# Design review: a minibinder against a TACK group PIN domain protein

This site on a PIN domain-containing protein from the TACK group posed a mixed chemical problem: a binder had to cover aromatic and aliphatic side chains while accommodating the glutamates, serines and basic residues among them.

Target sequence: MKSRLIFDTGPIFLYFAEDKQVKEMFDEVIAERAEGYTCETNIAEFYYKTCEKLGREVAEVRHTSIRHSKMSILAVDERLTRVAGGLKCIHRSKISLADAYIVAAAKMLGGTLVTTDPQLAELKLVQTRLLSIP

Starting binder, 71 residues: QTPVELYLQQVRDAIFFVRNPNPSLSRAQRRELKRRLLEALSKMFRRLARRGFDVREPRRALREFRRLIRQ

Folding the sequences together gives this model.
């Protein structure tokens, strides 16, 4: 069974910033040696922050490129929502709603959460790989 | 990163992902995504030209992308 990498929003930003660690992980996904996942909530966050910083057309190019890529984008469905809601209920202000969704995805897929958020990583809610921001 | 360097990066990334598609995408879905990429890259190109940047490399890059998505 291939490893499953569940990408939080931060690593997606690092990919387009040409971070070496993230590029290697995406290379594994593109070569189909690993499976890569993110959630629609993370794509929404990526889009709006890219739009704010670099403009609408850059956000549209990057968003559309991700959808064409081998990254799997998980829909927000009932099952994912129930798991995310439960996590948010337990952890309250320690995690955002968006954190709850991507952690839920990682749990349901039996994968490794890839994140740039050290506070989320410290909670150890799921197997986690923390990436540093340069 | 200059505006021209940013543009060239967007074209390179778009080409890479078009060449490495998600196998779950239908032909119609891929065509629509390619159309959206071209639209956005064309708008960015026109903005560079209007702002007076040297668009020789951007023009070549956009032409390469157009050629790729016709396949």
């Amino acid at each position: 069974m291939k490893s499953r990498l569940i990408f939080d929003t931060g690593p997606i930003f690092l990919y387009f910033a040409e971070d070496k660690q993230v590029k290697e992980m995406f290379d594994e996904v593109i070569a189909e040696r690993a499976e890569g996942y993110t959630c629609e909530t993370n794509i929404a966050e990526f889009y709006y922050k890219t739009c704010e910083k670099l403009g609408r057309e850059v956000a549209e190019v990057r968003h559309t490129s991700i959808r064409h890529s081998k990254m799997s984008i998980l829909a927000v469905d009932e099952r994912l929502t129930r798991v995310a809601g439960g996590l948010k209920c337990i952890h309250r202000s320690k995690i955002s709603l968006a954190d709850a969704y991507i952690v839920a995805a990682a749990k349901m897929l039996g994968g490794t959460l890839v994140t740039t958020d050290p506070q989320l990583a410290e909670l150890k809610l799921v197997q986690t790989r923390l990436l540093s921001i340069p | 990163q200059t505006p021209v360097e940013l543009y060239l990066q967007q074209v390179r990334d778009a080409i890479f992902f078009v060449r490495n598609p998600n196998p779950s995408l239908s032909r119609a879905q891929r065509r629509e995504l390619k159309r959206r990429l071209l639209e956005a890259l064309s708008k960015m190109f026109r903005r560079l030209a209007r702002r007076g940047f040297d668009v020789r490399e951007p023009r070549r890059a956009l032409r390469e992308f157009r050629r790729l998505i016709r396949q």

The binder's first helix lay against target Tyr15, Phe16, Ile30 and Arg62, its loop passed target His68 to Lys70, and its second helix followed target Glu57 to His68. Every structure and binding outcome here was computed, not measured.

## Gln10Phe

Gln10Phe was a large predicted loss for binding. The glutamine had rested on target Val58 and hydrogen-bonded to Arg62, a bond phenylalanine cannot make. The variant could not be placed reliably, leaving that explanation tentative.

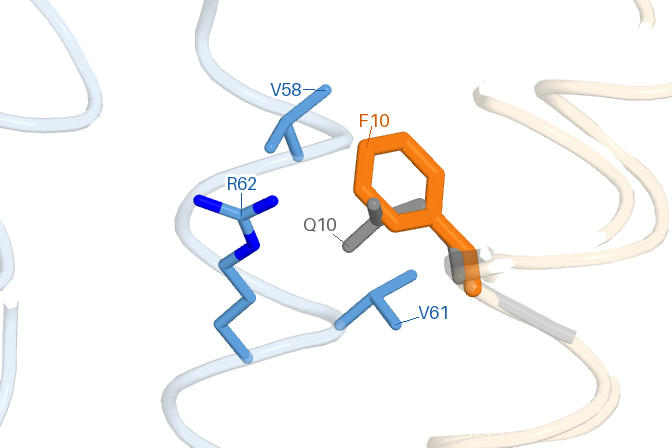
Gln10Phe near target Val58, Val61 and Arg62, with the old side chain gray, the new one orange and target residues blue. Throughout, dashed lines are the polar contacts of just the one model drawn; a bond that most other predictions lack is treated as absent in the text.

## Leu33Met/Lys34His

Leu33Met/Lys34His seemed, in the model, to bind far more strongly than the start, and became the current lead. Met33 kept leucine's contacts with target Thr64, Arg67 and His68, while His34 hydrogen-bonded to His68, which lysine had only grazed. That bond may have helped, but neither mutation was tested alone.

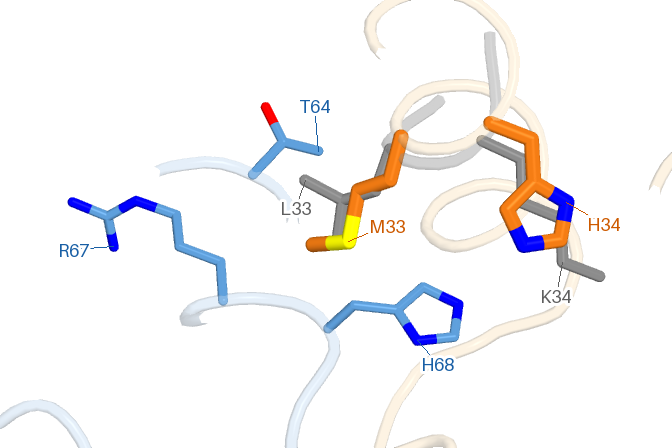
Leu33Met/Lys34His beside target Thr64, Arg67 and His68.

## Arg12Asn

For Arg12Asn, the predicted call was essentially no effect, and it was not kept. Arginine had only brushed target Glu18 and asparagine made no lasting contact, so apparently little was at stake.

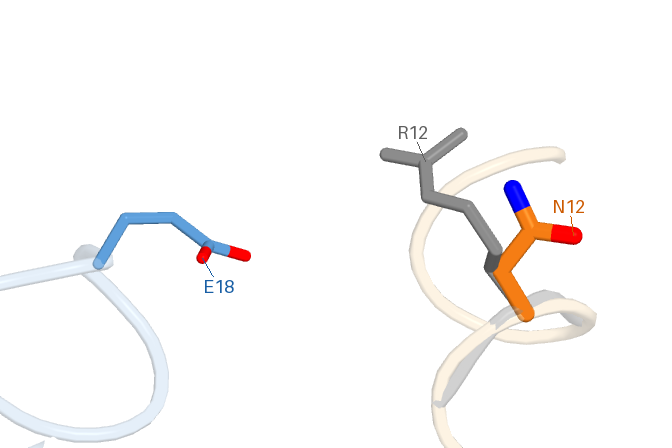
Arg12Asn near target Glu18.

## Phe17Thr/Ala40Lys

With Phe17Thr/Ala40Lys, the complex was expected to be far less stable, and no dependable arrangement emerged. Binder Phe17 had nestled among target Tyr15, Phe16, Ser65 and Ser69, and Ala40 against target Glu57 and Glu60. Losing the ring, crowding the second helix, or both could have been responsible.

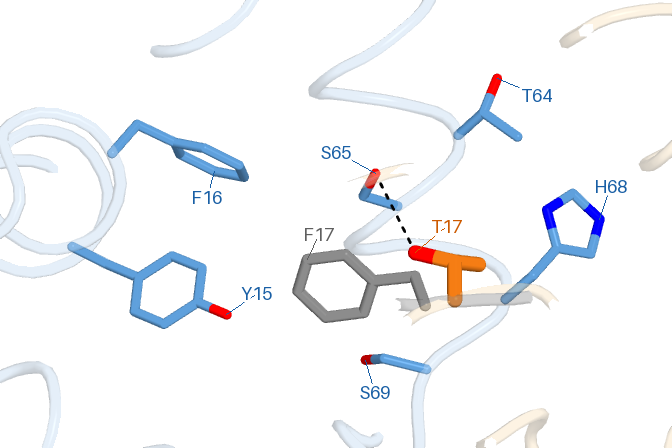
Phe17Thr among target Tyr15, Phe16, Ser65 and Ser69.

## Arg36Tyr

Arg36Tyr registered as a predicted regression from the current lead. Arginine had skimmed target Glu60 and Thr64. Tyrosine settled on Thr64, but binder Ala40 lost target Glu60 and binder Asn22 lost target Lys70, suggesting that the ring disturbed the wider fit.

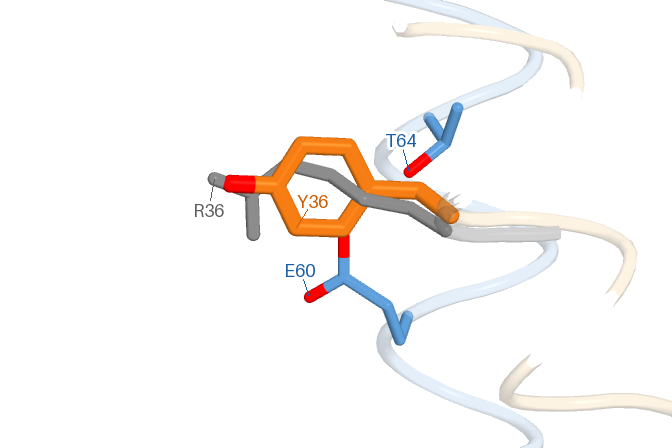
Arg36Tyr beside target Glu60 and Thr64.

## Phe17Leu

Phe17Leu was a heavy loss for computed binding. Leucine lay against target Thr64, Ser65 and His68 but no longer reached Tyr15, Phe16 or Ser69, and binder Asn20 left target Ile30. Hydrophobicity alone seemed insufficient without the ring's reach and flat face.

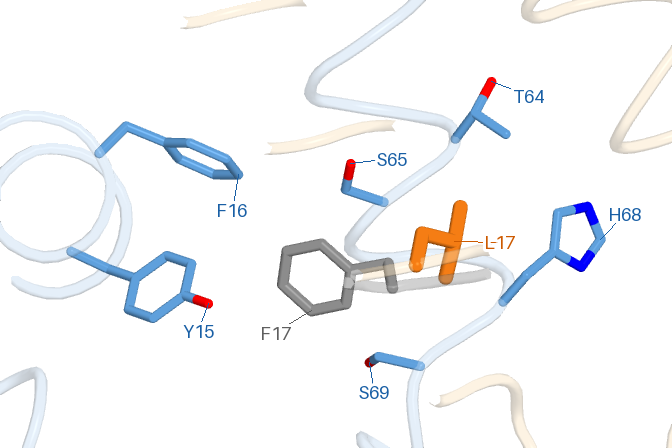
Phe17Leu with target Tyr15, Phe16, Thr64, Ser65 and His68.

## Asn22Val

The Asn22Val variant was predicted to bind far less strongly than the current lead. Valine retained the backbone hydrogen bond with target His68 but lost asparagine's bond to the Ser69 backbone and its packing against Ser69 and Lys70. A branched, nonpolar side chain may have suited this loop poorly.

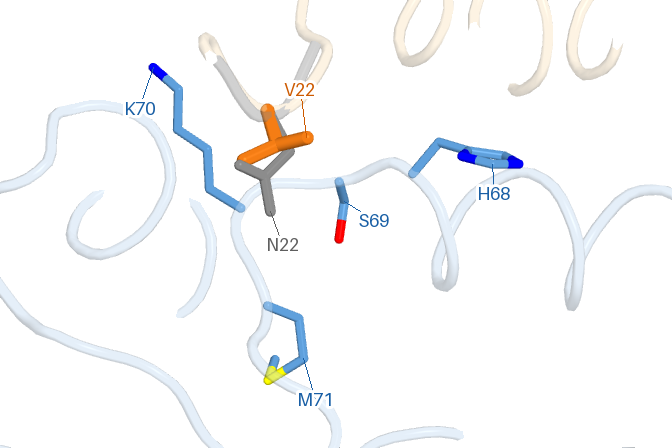
Asn22Val beside target His68, Ser69 and Lys70.

## Phe17Arg/Arg30Pro

The prediction for Phe17Arg/Arg30Pro was sharply reduced binding. Arg17 hydrogen-bonded to target Ser65 but abandoned Tyr15 and Phe16. Pro30 lost a marginal contact with target His68, and binder Asn22 lost its backbone bond to that residue. Both the missing ring and a proline within a helix were plausible causes.

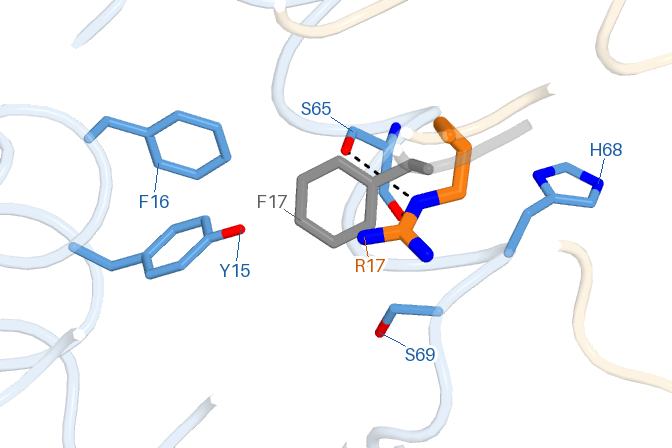
Phe17Arg among target Tyr15, Phe16, Ser65, His68 and Ser69.

## Ala40Asn

With Ala40Asn, the modelled complex was about as stable as before, so alanine stayed. Asparagine met the same target residues, Glu57 and Glu60, suggesting room for a modest polar group.

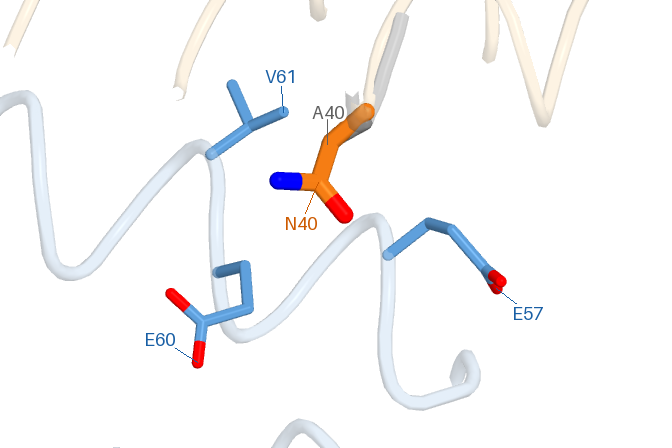
Ala40Asn beside target Glu57, Glu60 and Val61.

## Lys43Arg

Lys43Arg brought no appreciable predicted change and was set aside. Both long, positive side chains leaned on target Glu57 and appeared interchangeable there.

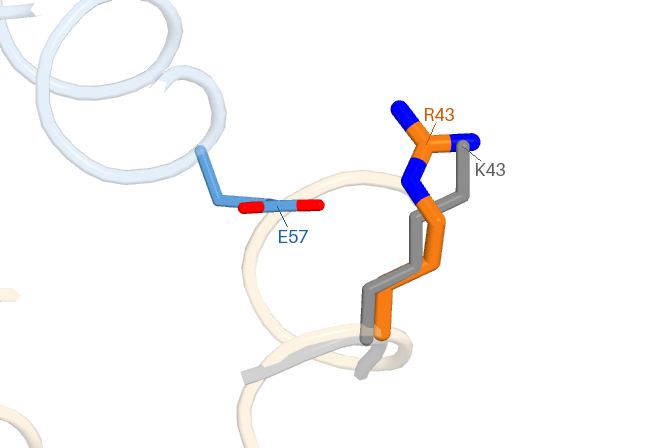
Lys43Arg beside target Glu57.

## Gln10Trp/Ala14Ile

Gln10Trp/Ala14Ile was a severe loss for predicted binding and gave no trustworthy placement. Gln10 had bonded to target Arg62, while Ala14 had lightly touched target Val61 and Ser65. The result echoed Gln10Phe, although crowding by isoleucine could also have contributed.

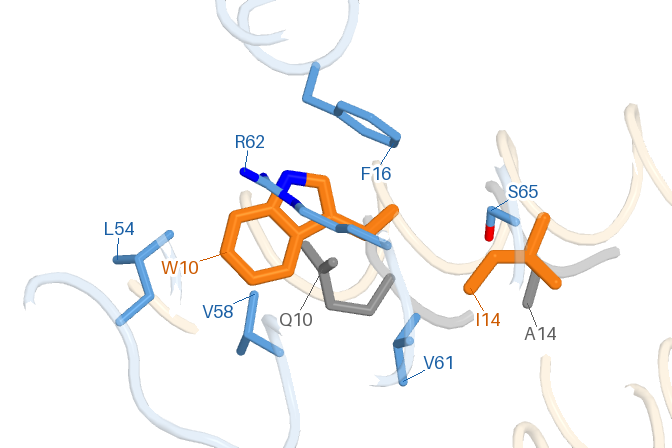
Gln10Trp/Ala14Ile near target Val58, Val61, Arg62 and Ser65.

## Pro21Ala

Pro21Ala appeared, by prediction, to bind more strongly than the current lead, and was carried forward. Proline had pressed against target His68, whereas alanine only skirted His68 and Lys70. Binder Arg36 regained a salt bridge to target Glu60, but other contacts disappeared, including binder Phe17's backbone bond to target His68. The contacts did not clearly explain the gain.

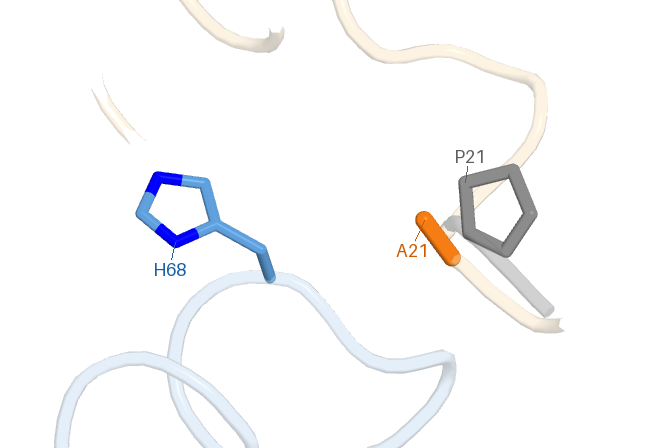
Pro21Ala beside target His68.

## Ala40Tyr

For Ala40Tyr, the computed verdict was greatly reduced binding. Tyrosine still touched target Glu57 and Glu60, but binder Met33 lost target Thr64 and binder Lys43 lost target Glu57. Since asparagine had been tolerated, the larger ring probably wedged the helices apart.

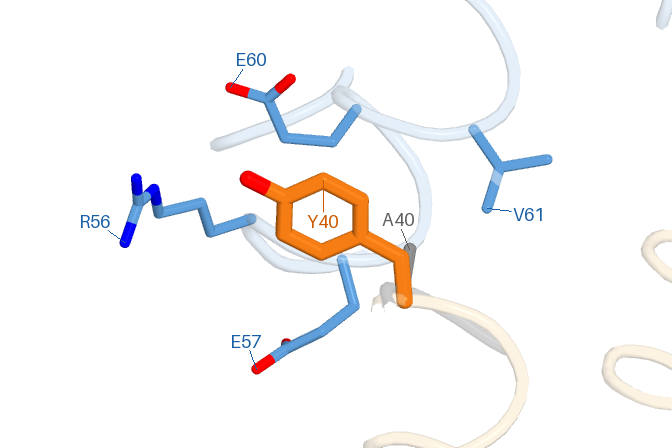
Ala40Tyr with target Arg56, Glu57, Glu60 and Val61.

## Asp13Phe

With Asp13Phe, the complex was expected to be more stable, and this variant became the current lead. Aspartate had scarcely reached target Phe16; phenylalanine packed against both Phe16 and Glu18, and binder Gln9 gained a hydrogen bond to target Arg62. Covering an aromatic surface and removing a negative charge near a glutamate may both have helped.

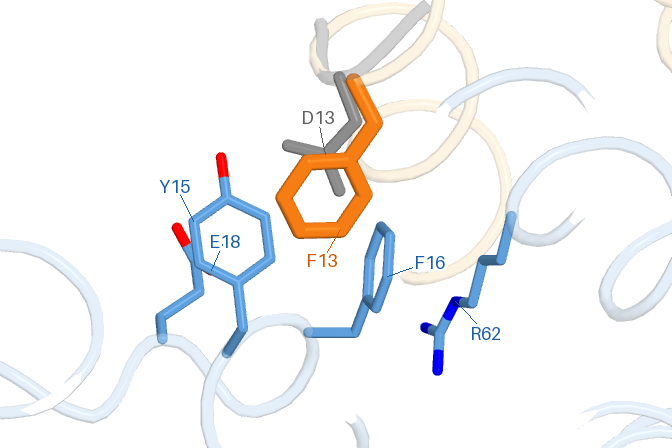
Asp13Phe among target Tyr15, Phe16, Glu18 and Arg62.

## Asn22Ser

Asn22Ser was predicted to be level with the current lead and was not adopted. By now asparagine held only the backbone bond to target His68, which serine preserved. Valine had preserved it too, so serine's tolerance perhaps reflected its polarity or lack of branching.

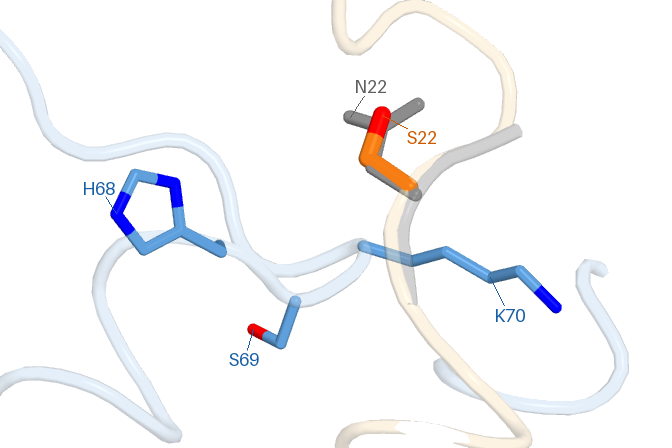
Asn22Ser beside target His68, Ser69 and Lys70.

## Phe17Val/Gln29Asn

Phe17Val/Gln29Asn was a loss for modelled binding. Valine touched target Ser65 and His68 but missed Tyr15, Phe16 and Ser69, while Asn29 gave up a faint contact with target His68. The pattern resembled Phe17Leu, though the two mutations were not separated.

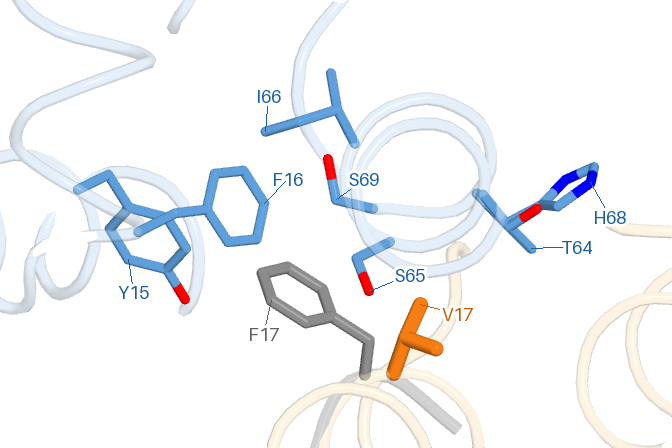
Phe17Val with target Tyr15, Phe16, Ser65, His68 and Ser69.

## Phe17Trp

The Phe17Trp variant seemed, as modelled, to bind about as strongly as the current lead, which kept phenylalanine. Tryptophan retained target Tyr15, Ser65 and Ser69, exchanged target Phe16 for Phe26 and Ile30, and hydrogen-bonded to Tyr15. A larger aromatic apparently fitted, but its new contacts brought no net benefit.

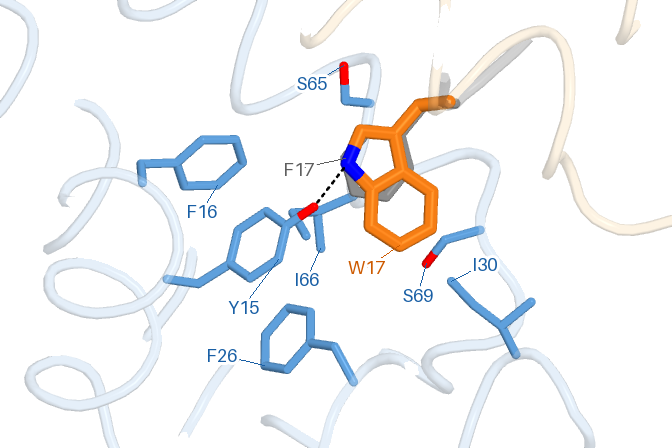
Phe17Trp among target Tyr15, Phe16, Phe26, Ile30, Ser65 and Ser69.

## Arg36Gln/Arg47Glu

The predicted call on Arg36Gln/Arg47Glu was little change in binding, and the pair was not kept. The salt bridges to target Glu60 and Glu57 both vanished: Gln36 merely grazed target Thr64 and His68, and Glu47 found no steady partner. Those bridges may have been worth little, as is common where water competes for charged groups.

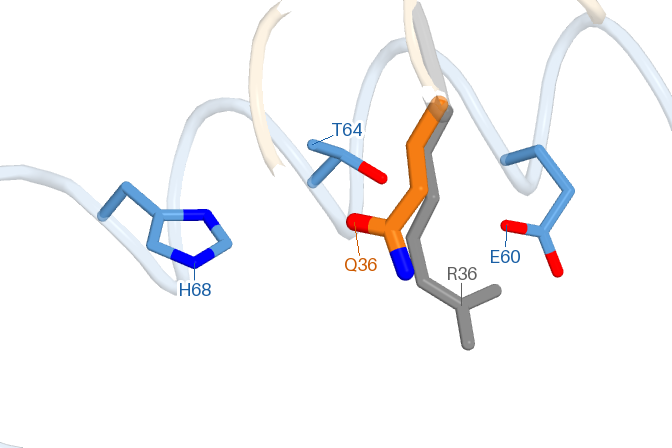
Arg36Gln near target Glu60, Thr64 and His68.

## Asp13Phe/Pro21Ala/Leu33Met/Lys34His

The best design overall carried Asp13Phe/Pro21Ala/Leu33Met/Lys34His. It was predicted to bind far better than the start, with a confidently modelled interface.

Final sequence: QTPVELYLQQVRFAIFFVRNANPSLSRAQRREMHRRLLEALSKMFRRLARRGFDVREPRRALREFRRLIRQ

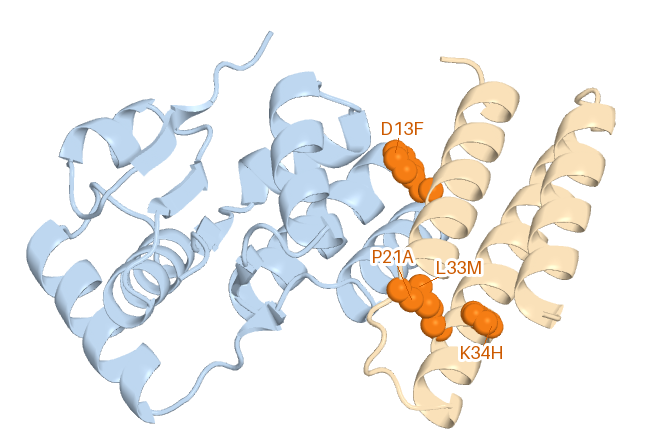
The final complex, with the target pale blue, the binder pale orange and side chains differing from the start as orange spheres.

## What the predictions favored

On the binder's first helix, the predictions favored phenylalanine or tryptophan at position 17, reaching target Tyr15, and phenylalanine at 13, covering target Phe16. Glutamine at 10 combined packing on target Val58 with a hydrogen bond to Arg62. In the loop, alanine was preferred over proline at 21, with asparagine or serine at 22 pairing backbones with target His68. On the second helix, Met33 and His34 were favored together around the same histidine, with a small residue at 40.

The choices to avoid were nonaromatic residues at binder position 17, aromatic rings at 10, tyrosine at 36 or 40, and valine at 22. Overall, predicted binding appeared to depend more on aromatic packing and the fit around target His68 than on salt bridges to target Glu57 and Glu60.